The surface covered by this antibody Fv lies on an archaeal GYD domain-containing protein, where two helices rich in charged side chains meet a strand and neighbouring loops. No experimental measurements were used; all structures and binding effects are computational predictions.

Target sequence: MWLQMPFFVSLAKWRTKPTKDMVQQADRLWNKFRDEGGKVVSAYWTIGRYDAVVTIEAPSEKAALKALMRWGDLLHTETLVAIPRDEAVKLLE

Starting Fv: VH: QVQLVQSGAEVKKPGSSVKVSCKASGYTFTDHMIHWVRQAPGQGLEWMGIILPEYDSTYYNQRFKGRVTITADESTSTAYMELSSLRSEDTAVYYCARLLPGTESFAYWGQGTLVTVSS VL: DIVMTQTPLSLSVTPGQPASISCRSSQSLLDVFGNQLLHWYLQKPGQSPQLLIYKASNRASGVPDRFSGSGSGTDFTLKISRVEAEDVGVYYCMQSDQTPYTFGQGTKLEIK

Modelled complex:
């Protein structure tokens, strides 16, 4: 079985009201994630229950977890392991 | 100063395997991915795969269909690329490479390892 | 996989004259941060590739200012304002937007 790099969807809420300094800190964390082989596929600030929804691709679940743990001071996150639709369909017999 | 030093040239028979090493220095080995790229004689560059040494996390170009295995030894700061079931079209120079932080581009390359597969 | 197409595949230039190389991708290389994930390398005869331009338009350290990159989305250009003898070699574009990373076929630059 040949898996693509795993995808993750993170649903996030700021722990406190976001500031420009917090956004700059977040940008530095994204740079580190990308240097470790991560990719941000999509990112949106959202209205409602969550403040942001981000889709990422990472070399492994461990790489994704390590990256997400760095955000713990800025955000609460709920993270879903995700499979693209066309890959998921291949799992049907 | 970042350096990637590869093992020497190899001559192989079809059907055998080759394992090329890439010794890294000048940085924290586990913090950065090592990529492998090959170049057949007179041809362009072909990306083979990656390893993130901290987690032994690998991803391979599906063109190699399970013939490539990339590993890392943290204690020696060395990455390895093994290519099995060698064919004559696998004759190439094999490079290890690392990204320059923040650019997503290969600023650091090994010197290359020529692998010749001959009948 | 993202297909990268370079034109021309070979280029013969009189010293001091400009040169231009095109690279097209089969899909946009723009990421969510506004980066164009397209890079240019020069491989001089007998050497490993060396980085010239990253993220479409940024010169790598030590690269002369006669080299410039431009473009966005799917269409990118490397320009050499005045070609010198040391510029001979094969030029490759590469995308880092999606794995597998893919390269153009290369453009061989020669001096007339």
């Amino acid at each position: 079985m040949w898996l693509q790099m795993p995808f993750f969807v993170s649903l996030a809420k700021w722990r406190t009201k976001p500031t420009k300094d917090m956004v700059q800190q977040a940008d530095r964390l994204w740079n580190k994630f990308r240097d470790e082989g991560g990719k941000v596929v999509s990112a949106y600030w959202t209205i409602g229950r969550y403040d942001a929804v981000v889709t990422i691709e990472a070399p492994s679940e461990k790489a994704a977890l390590k990256a997400l743990m760095r955000w713990g001071d800025l955000l609460h996150t709920e993270t879903l392991v995700a499979i693209p639709r066309d890959e998921a369909v291949k799992l049907l017999e | 100063q970042v350096q990637l030093v590869q093992s020497g040239a190899e001559v192989k028979k079809p059907g055998s395997s080759v394992k090329v090493s890439c010794k890294a220095s000048g940085y924290t080995f586990t913090d950065h991915m090592i990529h492998w790229v090959r170049q057949a004689p007179g041809q362009g560059l072909e990306w083979m795969g990656i390893i993130l040494p901290e987690y032994d996390s690998t991803y391979y170009n599906q063109r190699f269909k399970g013939r490539v295995t990339i590993t890392a030894d943290e204690s020696t700061s060395t990455a390895y690329m093994e290519l099995s079931s060698l064919r004559s079209e696998d004759t190439a120079v094999y490079y290890c490479a690392r990204l320059l932080p923040g650019t997503e581009s290969f600023a650091y390359w090994g010197q290359g390892t020529l692998v010749t597969v001959s009948s | 996989d993202i297909v990268m197409t370079q034109t021309p595949l070979s280029l013969s230039v009189t010293p001091g004259q400009p040169a231009s190389i095109s690279c097209r991708s089969s899909q946009s290389l723009l990421d969510v941060f506004g980066n164009q994930l397209l890079h240019w390398y020069l491989q001089k005869p007998g050497q490993s590739p060396q980085l010239l331009i990253y993220k479409a338009s940024n010169r790598a350290s030590g690269v002369p200012d006669r080299f410039s990159g431009s473009g966005s989305g799917t269409d990118f250009t490397l320009k050499i304002s005045r070609v010198e003898a040391e510029d001979v070699g094969v030029y490759y574009c590469m995308q880092s937007d999606q794995t597998p990373y893919t390269f153009g076929q290369g453009t061989k630059l020669e001096i007339k």

Numbering is sequential along each chain. Antibody residues are marked heavy or light, and unmarked residues belong to the target. Each variant was compared with the reference, the best design up to that point.

Light Phe33→Trp enlarged a CDR-L1 ring that rested against Trp30, Arg34 and Val40. Predicted binding was weaker. The variant could not be placed reliably on the target, perhaps because the indole was too large for this site.

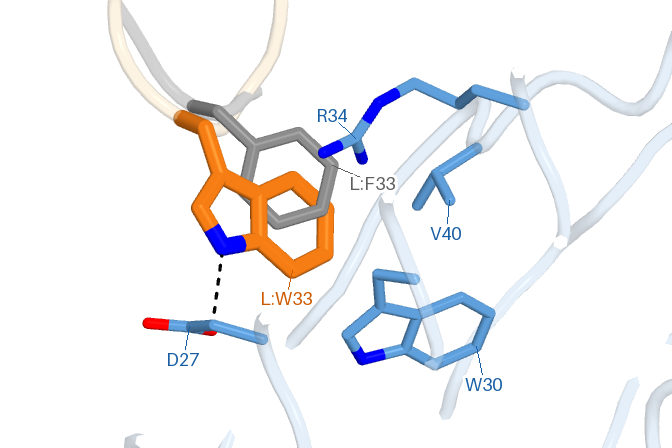
Light Phe33→Trp near Trp30, Arg34 and Val40, with the old side chain gray, the new one orange and target residues blue. Dashes in these pictures mark polar contacts in a single prediction; the discussion ignores those that don't recur across predictions.

Light Gln98→Trp replaced a CDR-L3 residue that only grazed Lys39. The mutation was predicted to be tolerated, leaving the reference unchanged. Tryptophan lay against Lys39 and Val41, but the added contact brought no evident benefit.

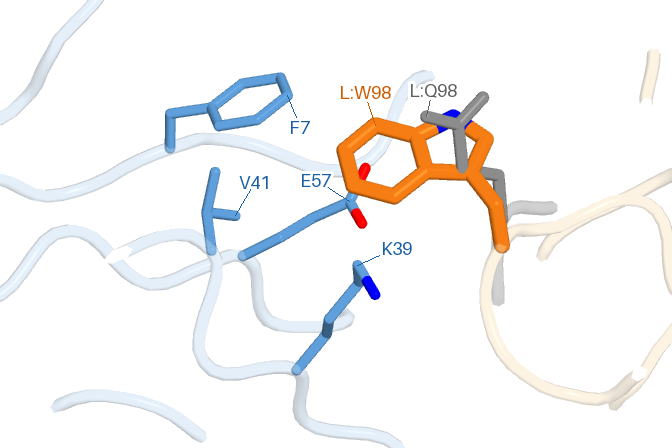
Light Gln98→Trp beside Lys39 and Val41.

Heavy Leu52→Trp + light Val32→Leu enlarged a CDR-H2 residue in slight contact with Glu36 and Ala63 and a CDR-L1 residue seated on Val40 and Ser42. The pair came out behind in the prediction. No dependable binding mode emerged, and either side chain may have caused crowding.

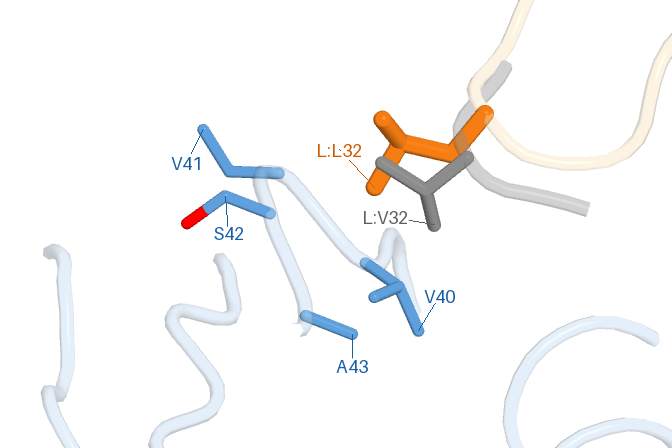
Light Val32→Leu beside Val40 and Ser42.

Heavy Glu104→Leu + light Asn35→Asp removed a CDR-H3 salt bridge to Arg34 and put an acid at a CDR-L1 position that had no steady contact. The result was a predicted gain, and this variant became the reference. The leucine packed against Arg34 while the aspartate took over the salt bridge. This division plausibly suited arginine, with its nonpolar stem and charged tip, although neither mutation was tested alone.

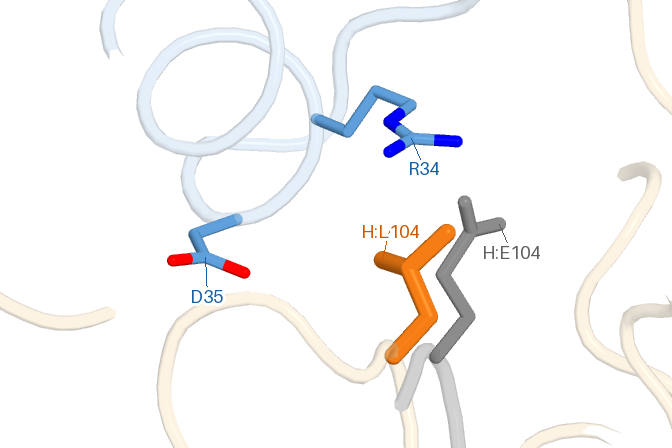
Heavy Glu104→Leu beside Arg34 and Asp35 of the target.

Light Thr99→Leu altered a CDR-L3 residue that brushed Met5. Predicted binding was about the same, and the mutation was not kept. Leucine made fuller contact with Met5, but heavy Met33 lost its contact with Gly37, possibly cancelling any benefit.

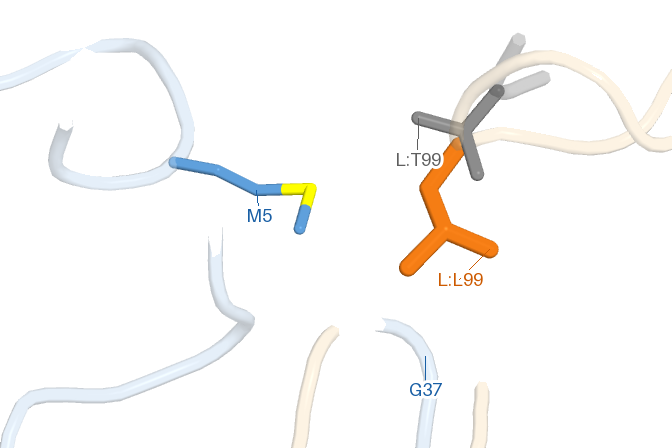
Light Thr99→Leu near Met5 and Gly37.

Heavy Ser57→Val + heavy Pro101→Ser changed two marginal contacts, the first with Pro59 and Ser60, the second with Asp35. The variant came out level in the prediction, and the reference stood. Valine settled against Pro59 and Ser60, the new serine still only skimmed Asp35, and heavy Gln62 gained contact with Trp2. The extra packing apparently counted for little.

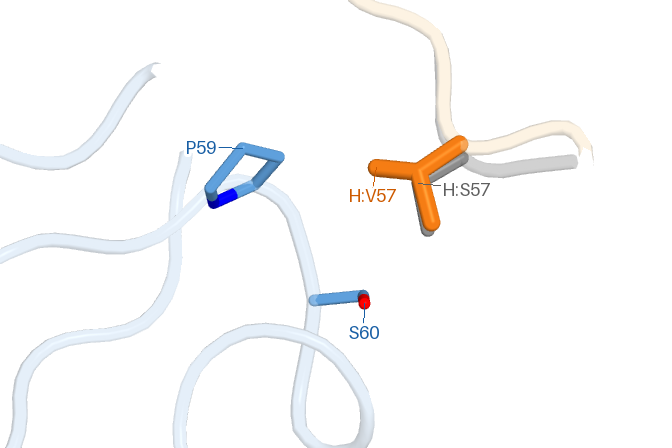
Heavy Ser57→Val beside Pro59 and Ser60.

Heavy Ser57→Tyr + light Asp35→Pro changed the same serine near Pro59 and Ser60, together with the aspartate paired with Arg34. A large predicted loss followed, with no reliable model of the complex. Proline cannot form the salt bridge and may have distorted CDR-L1, though the bulk of tyrosine could also have contributed.

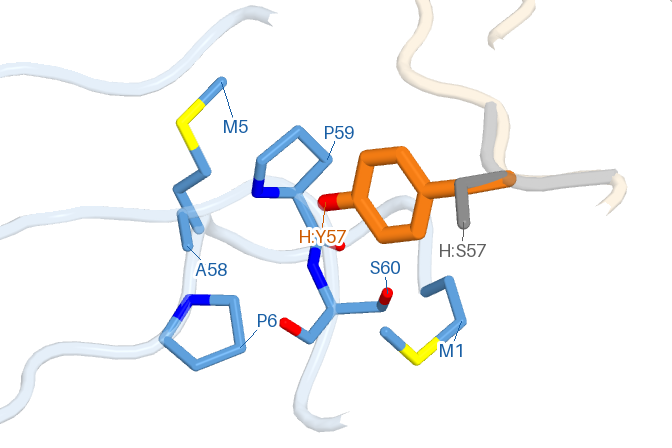
Heavy Ser57→Tyr near Pro59 and Ser60, with the variant laid onto the reference pose.

Heavy Met33→Phe + heavy Glu54→Asp + heavy Leu104→His involved, respectively, CDR-H1 packing against Glu36 and Gly37, a CDR-H2 salt bridge to Lys66, and packing against Arg34. The combination was predicted to destabilize the complex. Phenylalanine met Glu36 and Pro59, while histidine stayed against Arg34 and hydrogen-bonded to its backbone, using its own backbone to bond with Asp35. The shorter acid held no steady contact, a possible cost that could not be separated from the other mutations.

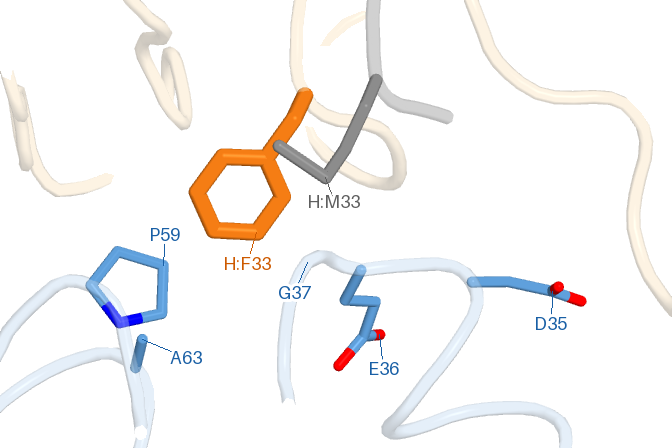
Heavy Met33→Phe near Glu36, Gly37 and Pro59.

Heavy Pro101→Ile + heavy Gly102→Tyr + light Lys55→Glu replaced a CDR-H3 proline grazing Asp35, a glycine whose backbone hydrogen-bonded to Asp35, and a CDR-L2 lysine near the like charge of Arg34. Predicted binding was far weaker, and no clear pose was found. The charge reversal looked favorable on electrostatic grounds, so a reshaped CDR-H3 is one plausible cause.

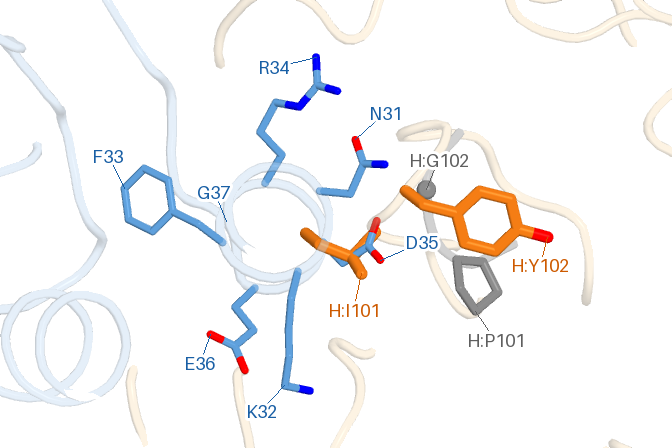
Heavy Pro101→Ile + heavy Gly102→Tyr near Asn31, Arg34 and Asp35, laid onto the reference pose.

Heavy Glu54→Asp + heavy Thr58→Val + light Asp97→Glu altered the acids paired with Lys66 and Lys39, along with a threonine that lightly touched Met1 and Trp2. The set was predicted to be tolerated but was not carried forward. Both salt bridges survived, as did the backbone hydrogen bond from light position 97 to Lys39, while valine made no lasting contact. Aspartate at heavy position 54 could therefore reach Lys66 in this setting.

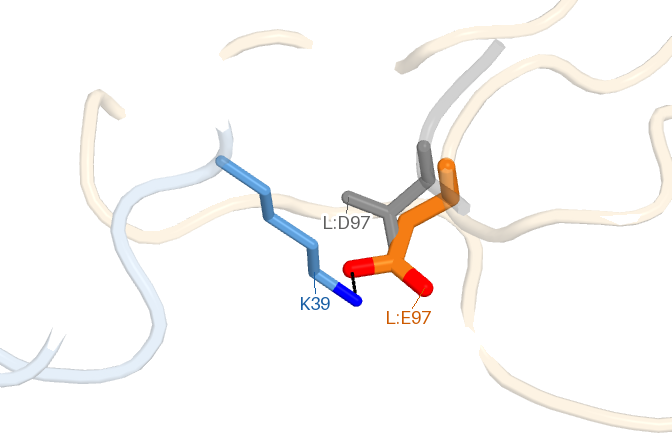
Light Asp97→Glu beside Lys39.

Heavy Leu104→Met + light Asp35→Glu + light Lys55→Arg made conservative exchanges around Arg34, at its packing partner, its salt-bridge partner and a nearby positive charge. The variant came out behind in the prediction. Methionine preserved the packing, but neither new light-chain residue held a steady contact, suggesting that the placement of the acid mattered as well as its charge.

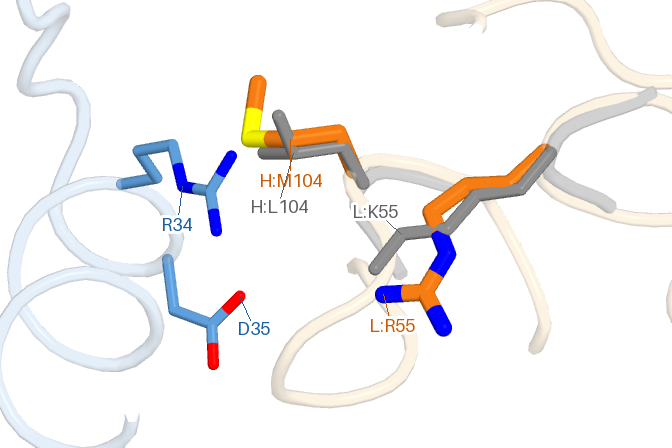
Heavy Leu104→Met + light Lys55→Arg near Arg34 and Asp35 of the target.

Heavy Leu99→His + heavy Gly102→Arg + light Thr99→Arg changed a CDR-H3 leucine that scarcely reached Asp35, the glycine bonded to Asp35 through its backbone, and the threonine brushing Met5. Together they were predicted to be advantageous, giving a new reference. Histidine lay against Asp35 and hydrogen-bonded to it. Heavy Arg102 kept the backbone bond and added contact with Asn31, while light Arg99 met Met5 and Gly37 and bonded to the Gly37 backbone. Hydrogen-bond donors probably suited this oxygen-rich stretch.

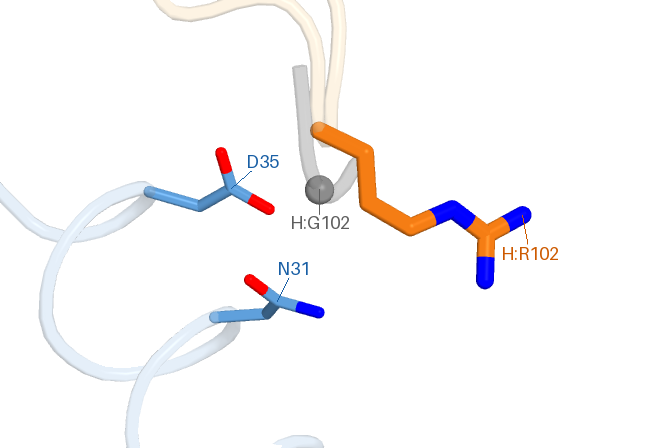
Heavy Gly102→Arg beside Asn31 and Asp35 of the target.

Heavy Arg102→Gly reversed one of those mutations, removing the side chain that lay against Asn31. This produced a predicted loss. The backbone bond to Asp35 remained, but heavy His99 lost its hold on Asp35 and light Asp97 lost its salt bridge to Lys39. The arginine thus seemed to support contacts beyond its own.

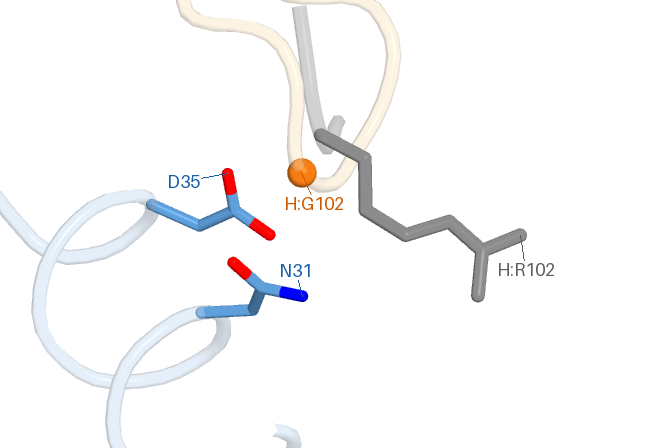
Heavy Arg102→Gly beside Asn31 and Asp35 of the target.

Heavy Tyr55→Val + light Asp31→Leu + light Asp35→Gly replaced a CDR-H2 ring resting on Lys66 and both CDR-L1 acids paired with Arg34. The combination was predicted to be severely damaging, and no trustworthy pose remained. Stripping Arg34 of its countercharges was a likely cause, although loss of the ring may have mattered too.

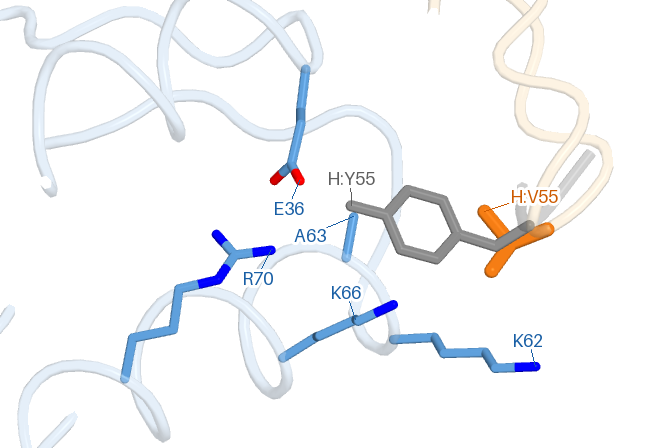
Heavy Tyr55→Val near Glu36, Ala63 and Lys66, with the variant laid onto the reference pose.

Heavy His99→Leu removed the imidazole that touched and hydrogen-bonded to Asp35. Predicted binding was much weaker, with no well-defined complex. Leucine offers a carboxylate no side-chain hydrogen bond, which probably explains part of the loss. Earlier references had accommodated leucine here, so the dependence on histidine may have arisen with the two arginines.

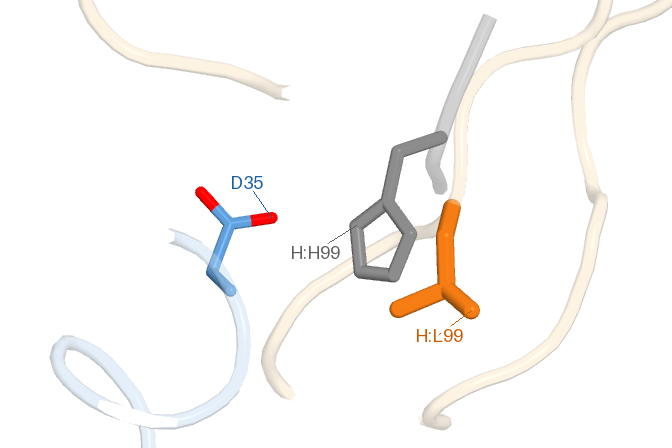
Heavy His99→Leu beside Asp35 of the target.

Heavy Leu52→Met exchanged a branched side chain, by then resting on Glu36, for an unbranched one. The mutation was predicted to stabilize the complex and was kept. Methionine lay against Gly37 and Pro59, and heavy Glu54 gained contact with Glu36, a backbone hydrogen bond to Lys66 and a salt bridge to Arg70. Contacts of heavy Tyr55 with Lys66 and light Arg99 with Met5 were lost. The flexible chain may have let CDR-H2 settle more favorably.

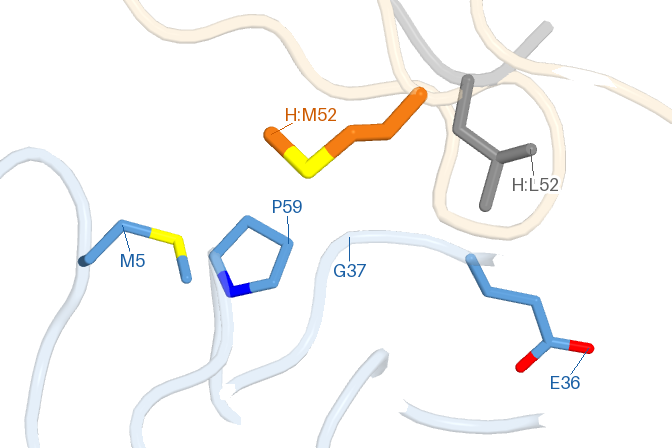
Heavy Leu52→Met near Glu36, Gly37 and Pro59.

Heavy Met33→Tyr + heavy Leu104→Asn + light Phe33→Tyr added polar groups to residues that lay, respectively, against Glu36 and Gly37, against Arg34, and against Trp30, Arg34 and Val40. The variant fell far behind in the prediction and could not be positioned with confidence. Buried polar groups without partners, or simple crowding, may have been responsible.

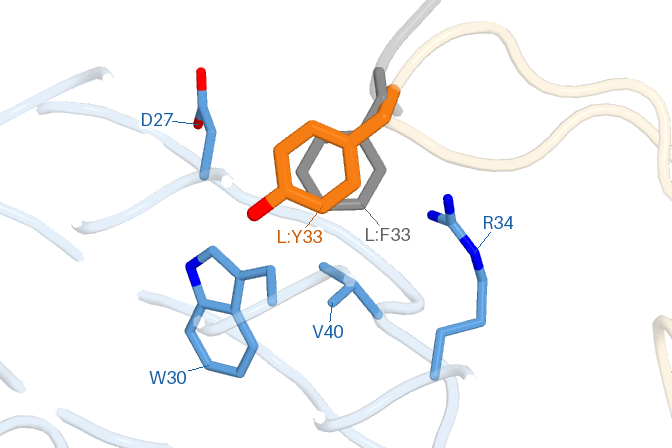
Light Phe33→Tyr near Trp30, Arg34 and Val40.

The best design overall carried heavy Leu52→Met + heavy Leu99→His + heavy Gly102→Arg + heavy Glu104→Leu + light Asn35→Asp + light Thr99→Arg. Its predicted binding was far stronger than that of the starting Fv, and its interface was modelled with confidence.

Final Fv: VH: QVQLVQSGAEVKKPGSSVKVSCKASGYTFTDHMIHWVRQAPGQGLEWMGIIMPEYDSTYYNQRFKGRVTITADESTSTAYMELSSLRSEDTAVYYCARHLPRTLSFAYWGQGTLVTVSS VL: DIVMTQTPLSLSVTPGQPASISCRSSQSLLDVFGDQLLHWYLQKPGQSPQLLIYKASNRASGVPDRFSGSGSGTDFTLKISRVEAEDVGVYYCMQSDQRPYTFGQGTKLEIK

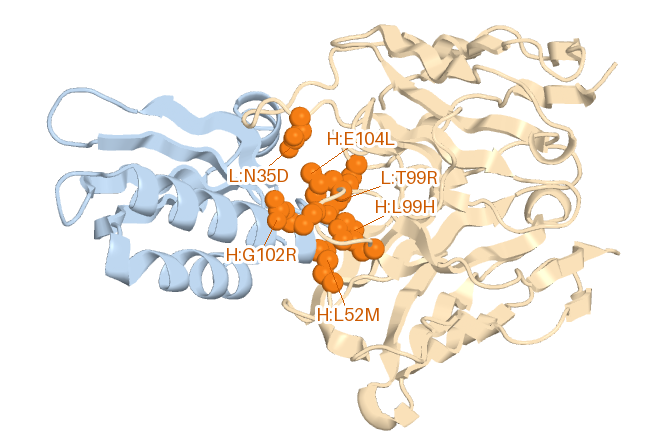
The final complex, with the target pale blue, the antibody pale orange and side chains that differ from the start as orange spheres.

The predictions favored a binder that surrounded Arg34, with aspartates at light positions 31 and 35 for its charge and heavy Leu104 and light Phe33 for nonpolar packing. Next to these, they favored heavy His99 bonded to Asp35, heavy Arg102 against Asn31, and a flexible heavy Met52 over Gly37 and Pro59, each supported by a single-mutation comparison. An acid at heavy position 54 facing Lys66 and Arg70, heavy Tyr55 bonded to Glu36, and light Arg99 bonded to the Gly37 backbone extended the modelled interface. Extra packing at heavy position 57 or light positions 98 and 99 offered no predicted gain. The predictions disfavored tryptophan at light position 33, as well as combinations that removed or lengthened the CDR-L1 acids or introduced large aromatic rings at heavy positions 33, 52, 57 or 102.